# Designing a minibinder for a putative pre-16S rRNA nuclease

The target is a bacterial putative pre-16S rRNA nuclease.

Target sequence: MAFFMEKGRILAIDYGERRVGLAITDPMQIIASGLTTLAVENDRHAANQIAQIISKEDVTEIIIGLPIAPSGEATEKTRTVNQFISILKEKTALPIIPWEERFSTVSAQRLLIEAEEKKKRRTKEKIDTLAALVILQHYLDYLRLHPKK

Starting binder sequence: QRLSIYEFARLIYYAGYYAYEIYKERGLSREEIEREDEELEEFLRELFDGDYTYEEAKRRVDRYLERMARR

This is the structural model for those sequences.
Amino acid sequence: MAFFMEKGRILAIDYGERRVGLAITDPMQIIASGLTTLAVENDRHAANQIAQIISKEDVTEIIIGLPIAPSGEATEKTRTVNQFISILKEKTALPIIPWEERFSTVSAQRLLIEAEEKKKRRTKEKIDTLAALVILQHYLDYLRLHPKK
Amino acid sequence: QRLSIYEFARLIYYAGYYAYEIYKERGLSREEIEREDEELEEFLRELFDGDYTYEEAKRRVDRYLERMARR
């Protein structure tokens, strides 16, 4: 029987002020899946809930979507996410990798809402979970091309 | 409309990520980036309206990005 070394799970965070979308990998970091969407009161409440998930799910690495303006400039949303990252760092020593989101969350949500209306579906919560899952899948694809040392 | 919502979401975030890299590499101004993003959004909308499999749609996104990079 052969053993494969478990790497721990990667947690992806799609931050929002009232709702936080989460996705997670398996322990071998091969398959990404949606985890949950958190309803949160504030950044400390969100960070506390995420810290509990980190321990419960054996998370070893965190990625978080970082929205950036089309020009590449930091926006108020960029600053809000960076502030949250600072708070989250108080709750965990795990690596937190900002993953730049170039196409705005608003533009992406608009396209996805329009697509769902064309298919006659209404699942706003699914869209929030999908964003985190897609971010995580993109990160895994990137790692496949750029393996860590 | 053969793309699932998940497949379309994947294409949106994929295209956005690599478009951003291209904008930085080309040194585009804020105004140029806004025009490119509007064109990208329209391209993605038309992609979803088409009758493409995921692989066909992905190839079209790759060609779009290649053309964008060569301007």

Every structure and outcome here comes from prediction, and no binding has been measured.

## Candidate 1

Q: The binder changes Y to V at position 6 and R to Q at position 30. Y6 rests against target L133, and R30 grazes S71. Is tighter binding predicted?

A: No, predicted binding is essentially unchanged, so the starting design stays. V6 still meets L133, and Q30 brushes P70 and S71. That leucine contact apparently needs no aromatic ring.

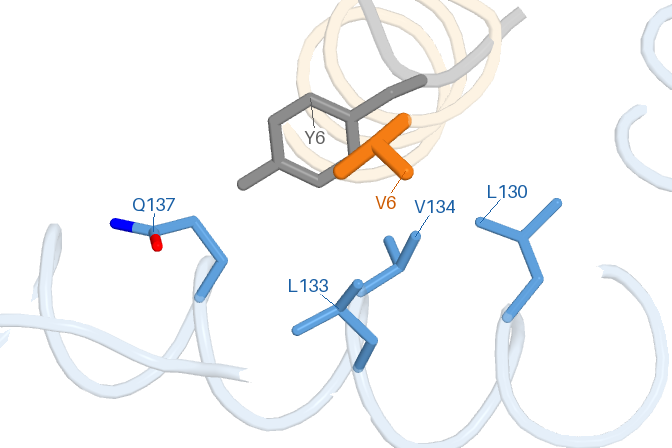
Y to V at position 6 near target L130, L133, V134 and Q137, with the old side chain gray, the new one orange and target residues blue. Throughout, dashed lines are the polar contacts of just the one model drawn; some don't hold up in repeat predictions, and the text doesn't count them.

## Candidate 2

Q: Take I to L at position 33 and R to G at position 45. I33 leans on target P70, while R45 touches L111 and forms a salt bridge with E114. Would you expect this to destabilise the complex?

A: No, predicted stability stays about the same, and neither change is kept. L33 only skims P70, and G45 only skims L111. R45 also lay near the target's positive R110, so relief of repulsion may offset the lost bridge.

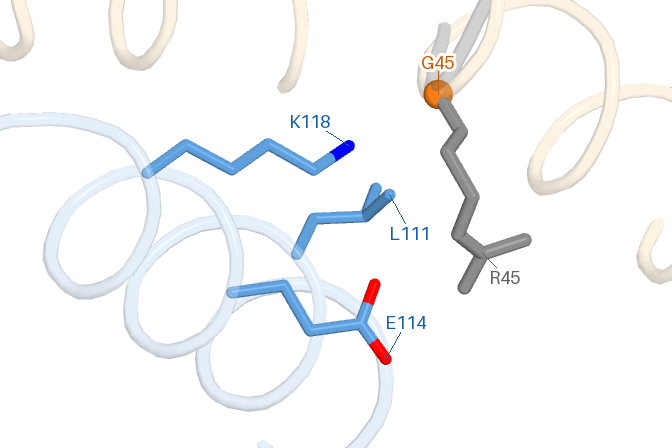
R to G at position 45, with target L111, E114 and K118.

## Candidate 3

Q: Binder R30 just reaches target S71. Should we expect R to Y at position 30 to boost binding?

A: No, expect much the same binding, so R30 stays. The ring settles against S71, and binder E41 gains a hydrogen bond to S107. Extra contact with this small, polar loop residue seems worth little.

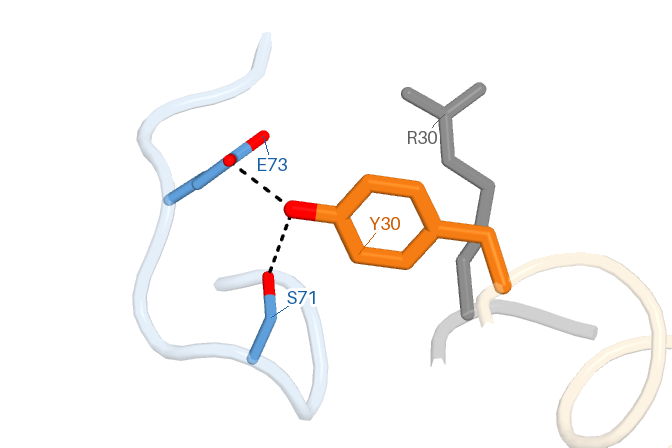
R to Y at position 30, with target S71 and E73.

## Candidate 4

Q: I12, in the binder's first helix, nestles among target F103, A108, L111 and L112. Does I to A at position 12 tighten predicted binding?

A: No, predicted binding is weaker, and I12 stays. The variant cannot be placed reliably on the target. Alanine's methyl group is probably too small to fill this hydrophobic patch.

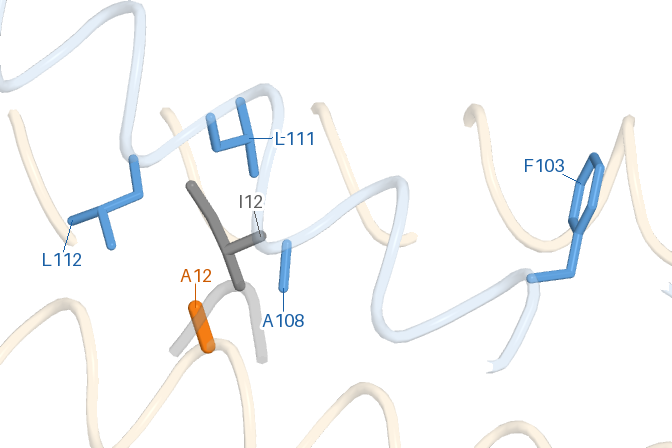
I to A at position 12, with target F103, A108, L111 and L112.

## Candidate 5

Q: Binder E21 has no lasting contact with the target. Would you expect E to V at position 21 to destabilise the complex?

A: No, the complex is predicted to be stabilised, and this becomes the best design so far. V21 makes no consistent contact either, so the contacts do not explain the gain.

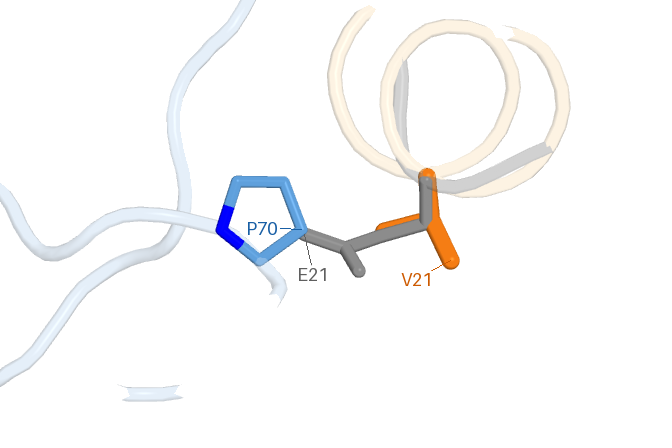
E to V at position 21, with target P70.

## Candidate 6

Q: Next come I to E at position 12 and D to S at position 37. I12 sits against target A108, L111 and L112, and D37 brushes T105 and V106. Should we expect a boost?

A: No, expect a steep decline, with no dependable binding arrangement. Both changes are dropped. Burying a charge among leucines is the likely cost, in keeping with the alanine result, though S37 may contribute.

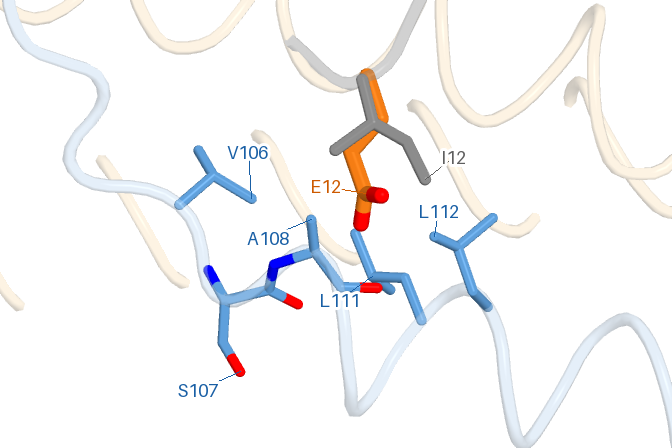
I to E at position 12, with target A108, L111 and L112.

## Candidate 7

Q: Consider Q to P at position 1 and I to L at position 5. Q1 makes a backbone hydrogen bond to target K119, and I5 touches A115, E116 and K119. Is the variant predicted to bind more tightly than the best design so far?

A: Yes, tighter binding is predicted, and both changes carry forward. The earlier contacts persist, L5 also reaches T123, and binder L5 and Y6 form backbone hydrogen bonds to E125. Leucine's shape may seat the helix better, but its effect cannot be separated from proline's.

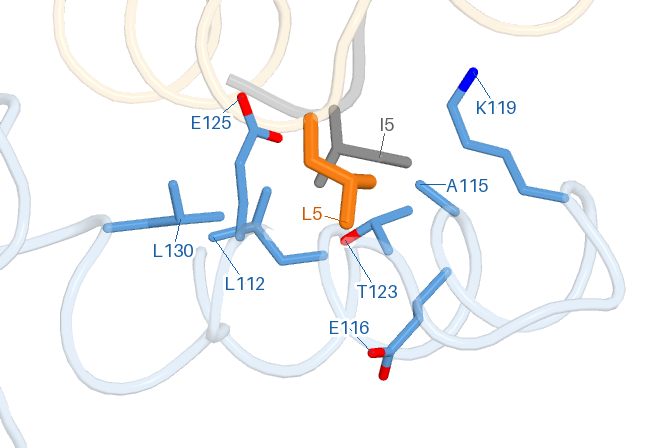
I to L at position 5, with target A115, E116, K119, T123 and E125.

## Candidate 8

Q: Now try Y to G at position 13 and Y to S at position 20. Y13 lies against target A108, A131 and V134. Y20 touches P70 and R102, hydrogen bonding to R102 and the backbone of P70 and G72. Would you expect destabilisation?

A: No, the complex is predicted to be far more stable, and both changes are kept. The binder shifts, with G13 skimming V134, Q137, H138 and D141, and S20 touching R102. Binder L5 and Y6 gain L130, and A9 trades L112 for L133, while Y6 loses its hydrogen bonds to E125 and Q137. Shedding bulk may let the first helix settle better, though neither change is tested alone.

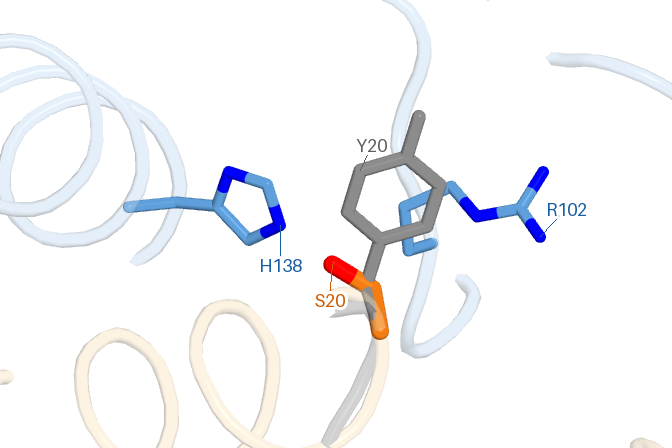
Y to S at position 20, with target R102 and H138.

## Candidate 9

Q: The changes are Y to F at position 17 and R to P at position 30. Y17 covers target H138, D141, Y142 and L145, and R30 now rests on P70 and S71. Should we expect stronger binding?

A: No, expect little difference, and neither is kept. F17 has the same neighbours, suggesting that the hydroxyl is dispensable. P30 only grazes the loop, where the choice of side chain again seems unimportant.

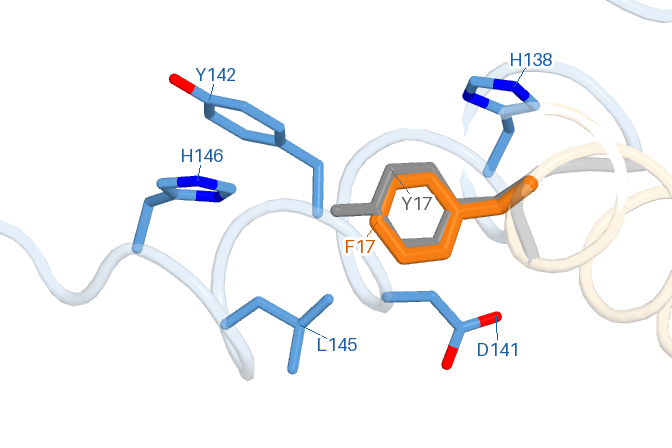
Y to F at position 17, with target H138, D141, Y142 and L145.

## Candidate 10

Q: Binder A9 fits against target L130 and L133, and I33 lightly touches R102. Do A to Q at position 9 and I to K at position 33 tighten predicted binding?

A: No, predicted binding is far weaker, with no trustworthy placement, and both are discarded. The longer, polar glutamine may crowd the leucines, and lysine may repel R102. Either could be responsible.

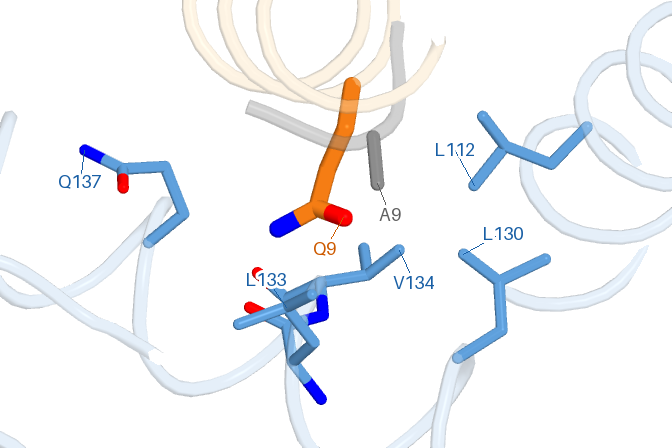
A to Q at position 9, with target L130 and L133.

## Candidate 11

Q: Binder E34 makes glancing contact with target P70. Would you expect E to T at position 34 to destabilise the complex?

A: No, predicted stability is about the same, and E34 stays. T34 makes no regular contact, while binder R10 gains a hydrogen bond to the backbone of target A32. Position 34 is probably too peripheral to matter much.

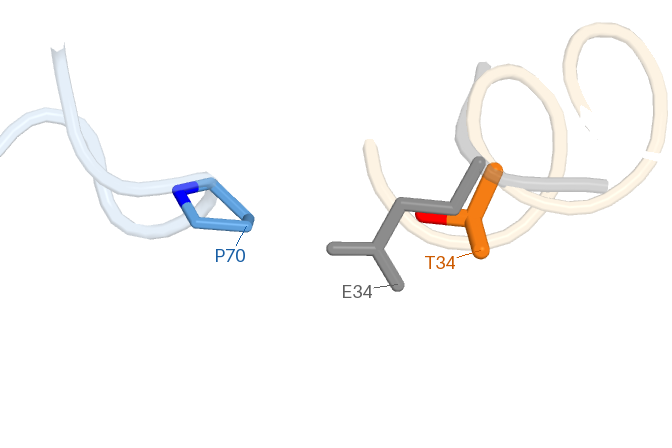
E to T at position 34, with target P70.

## Candidate 12

Q: Take Y to N at position 17 and F to L at position 48. Y17 spans target H138, D141, Y142 and L145, while F48 lies along A115, K118 and K119. Should we expect a boost?

A: No, expect a large decline, so neither is kept. N17 retains only H138 and D141, and L48 exchanges K119 for E114. Asparagine is a poor helix former, and leucine offers less surface for lysine stems to lie against, so either may hurt.

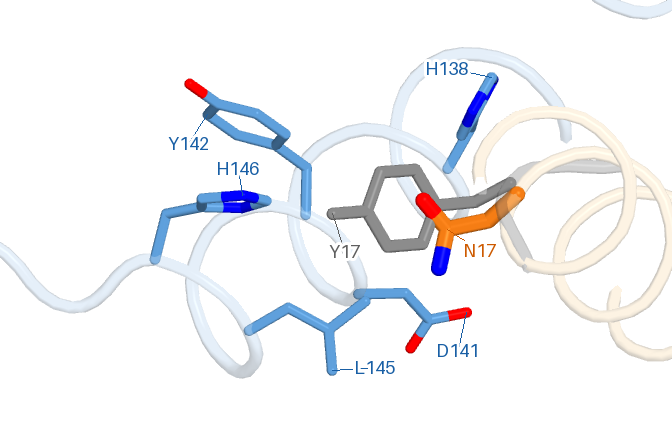
Y to N at position 17, with target H138, D141, Y142 and L145.

## Candidate 13

Q: Now take Y to E at position 6 and Y to A at position 17. Y6 touches target G34, L130 and L133, and Y17 has the same neighbours as before. Is tighter binding predicted?

A: Yes, predicted binding is tighter, and both carry forward. E6 keeps L133, although it lies near the target's negative E125. A17 keeps H138 and D141, binder Y14 reaches D141, V21 reaches L145, and R10 hydrogen bonds to the backbone of A32. Helix-friendly alanine may let its neighbours approach. With E6 present, at least, position 17 needs no ring.

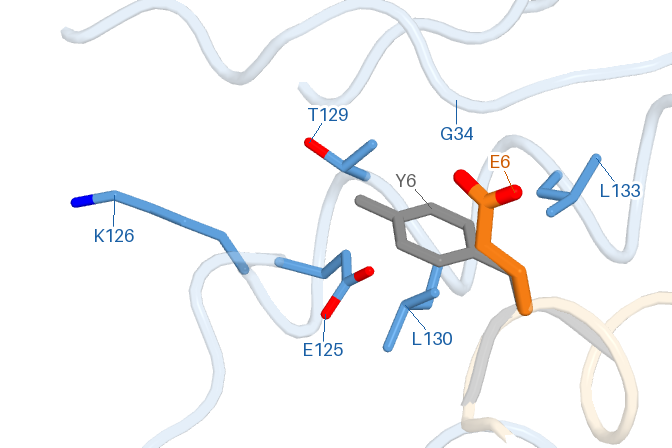
Y to E at position 6, with target G34, E125, L130 and L133.

## Candidate 14

Q: Neither binder K24 nor M68, in the third helix, regularly touches the target. Would you expect K to E at position 24 and M to V at position 68 to destabilise the complex?

A: No, stabilisation is predicted, and both are kept. E24 rests against and hydrogen bonds to target Y142, and binder G16 gains a backbone hydrogen bond to H138. A carboxylate suits a tyrosine hydroxyl, making E24 the plausible contributor, though V68, still out of contact, could act indirectly.

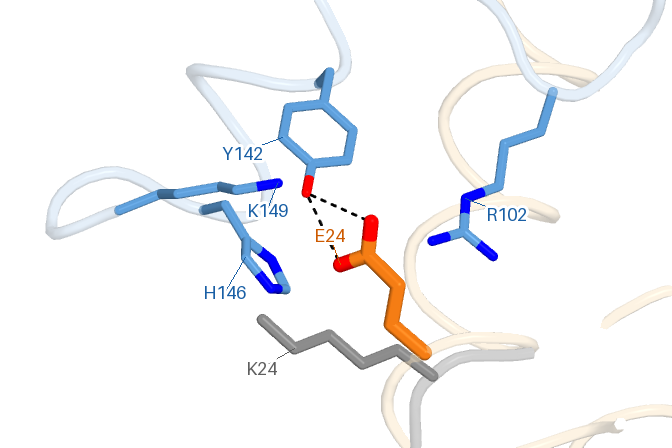
K to E at position 24, with target R102, Y142, H146 and K149.

## Candidate 15

Q: Consider G to F at position 13 and E to Q at position 41. G13 skims target V134, Q137 and H138. E41 touches F103 and L111, hydrogen bonds to S107 and forms a salt bridge with R110. Should we expect a boost?

A: No, expect a sharp decline, with no reliable placement, and both are dropped. Position 13 once held a ring, but the shifted helix may leave no room for one. Glutamine also lacks the charge that pairs with R110, so the cause remains uncertain.

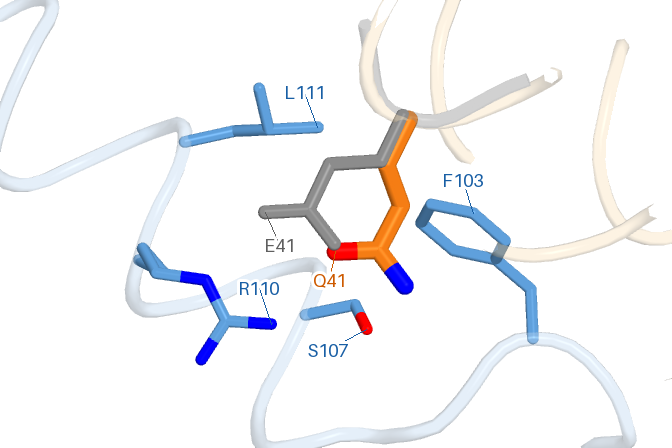
E to Q at position 41, with target F103, S107, R110 and L111.

## Candidate 16

Q: Binder L5 touches target A115, E116, K119 and L130, and A9 meets L130 and L133. Do L to W at position 5 and A to L at position 9 tighten predicted binding?

A: No, predicted binding is far weaker, and neither is kept. W5 reaches L112, R121 and L133, and L9 trades L130 for L112 and Q137. Binder E6 gains a salt bridge with R121, but E6 and R10 lose their hydrogen bonds to the backbone of G34 and A32. The combined bulk probably pushes the helix out of position.

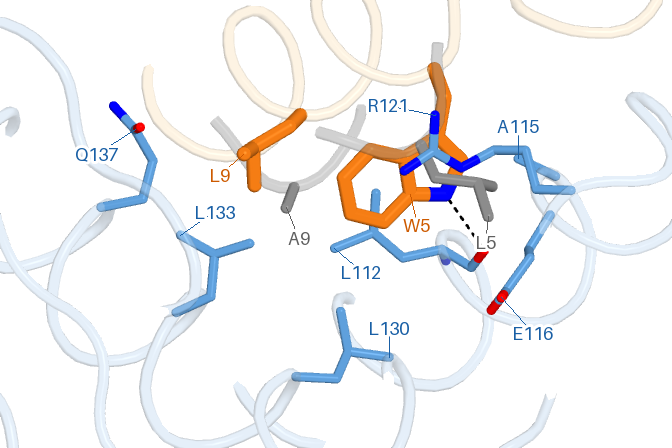
L to W at position 5 and A to L at position 9, with target L112, R121, L130, L133 and Q137.

## What this target wants from a binder

The best design overall is candidate 14, predicted to bind far better than the start. It carries the new residues P1, L5, E6, G13, A17, S20, V21, E24 and V68.

Final sequence: PRLSLEEFARLIGYAGAYASVIYEERGLSREEIEREDEELEEFLRELFDGDYTYEEAKRRVDRYLERVARR

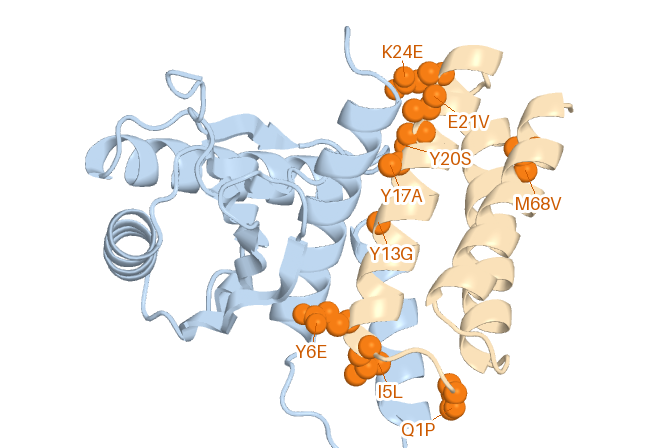
The final complex, with the target pale blue, the binder pale orange and side chains that differ from the start as orange spheres.

The predictions favor a first helix anchored by moderately sized hydrophobic side chains. Binder I12, against target F103, A108, L111 and L112, has the clearest support, with L5 beside A115 and L130. Small residues are favored at binder positions 9, 13, 17 and 20, apparently letting the helix lie close to the target. Polar partners line the edges, where binder E6 and R10 meet the backbone of target G34 and A32, and E24 meets Y142.

On the second helix, the predictions favor keeping acidic E41 opposite target R110 and aromatic F48 along K118 and K119. Binder positions 30, 34 and 45 appear tolerant.

They argue against alanine or a charge at position 12, added bulk at 5, 9 or 13, and asparagine at 17. Apart from alanine at 12, these warnings rest on paired changes and are less certain. Overall, the predictions favor close fit over larger side chains.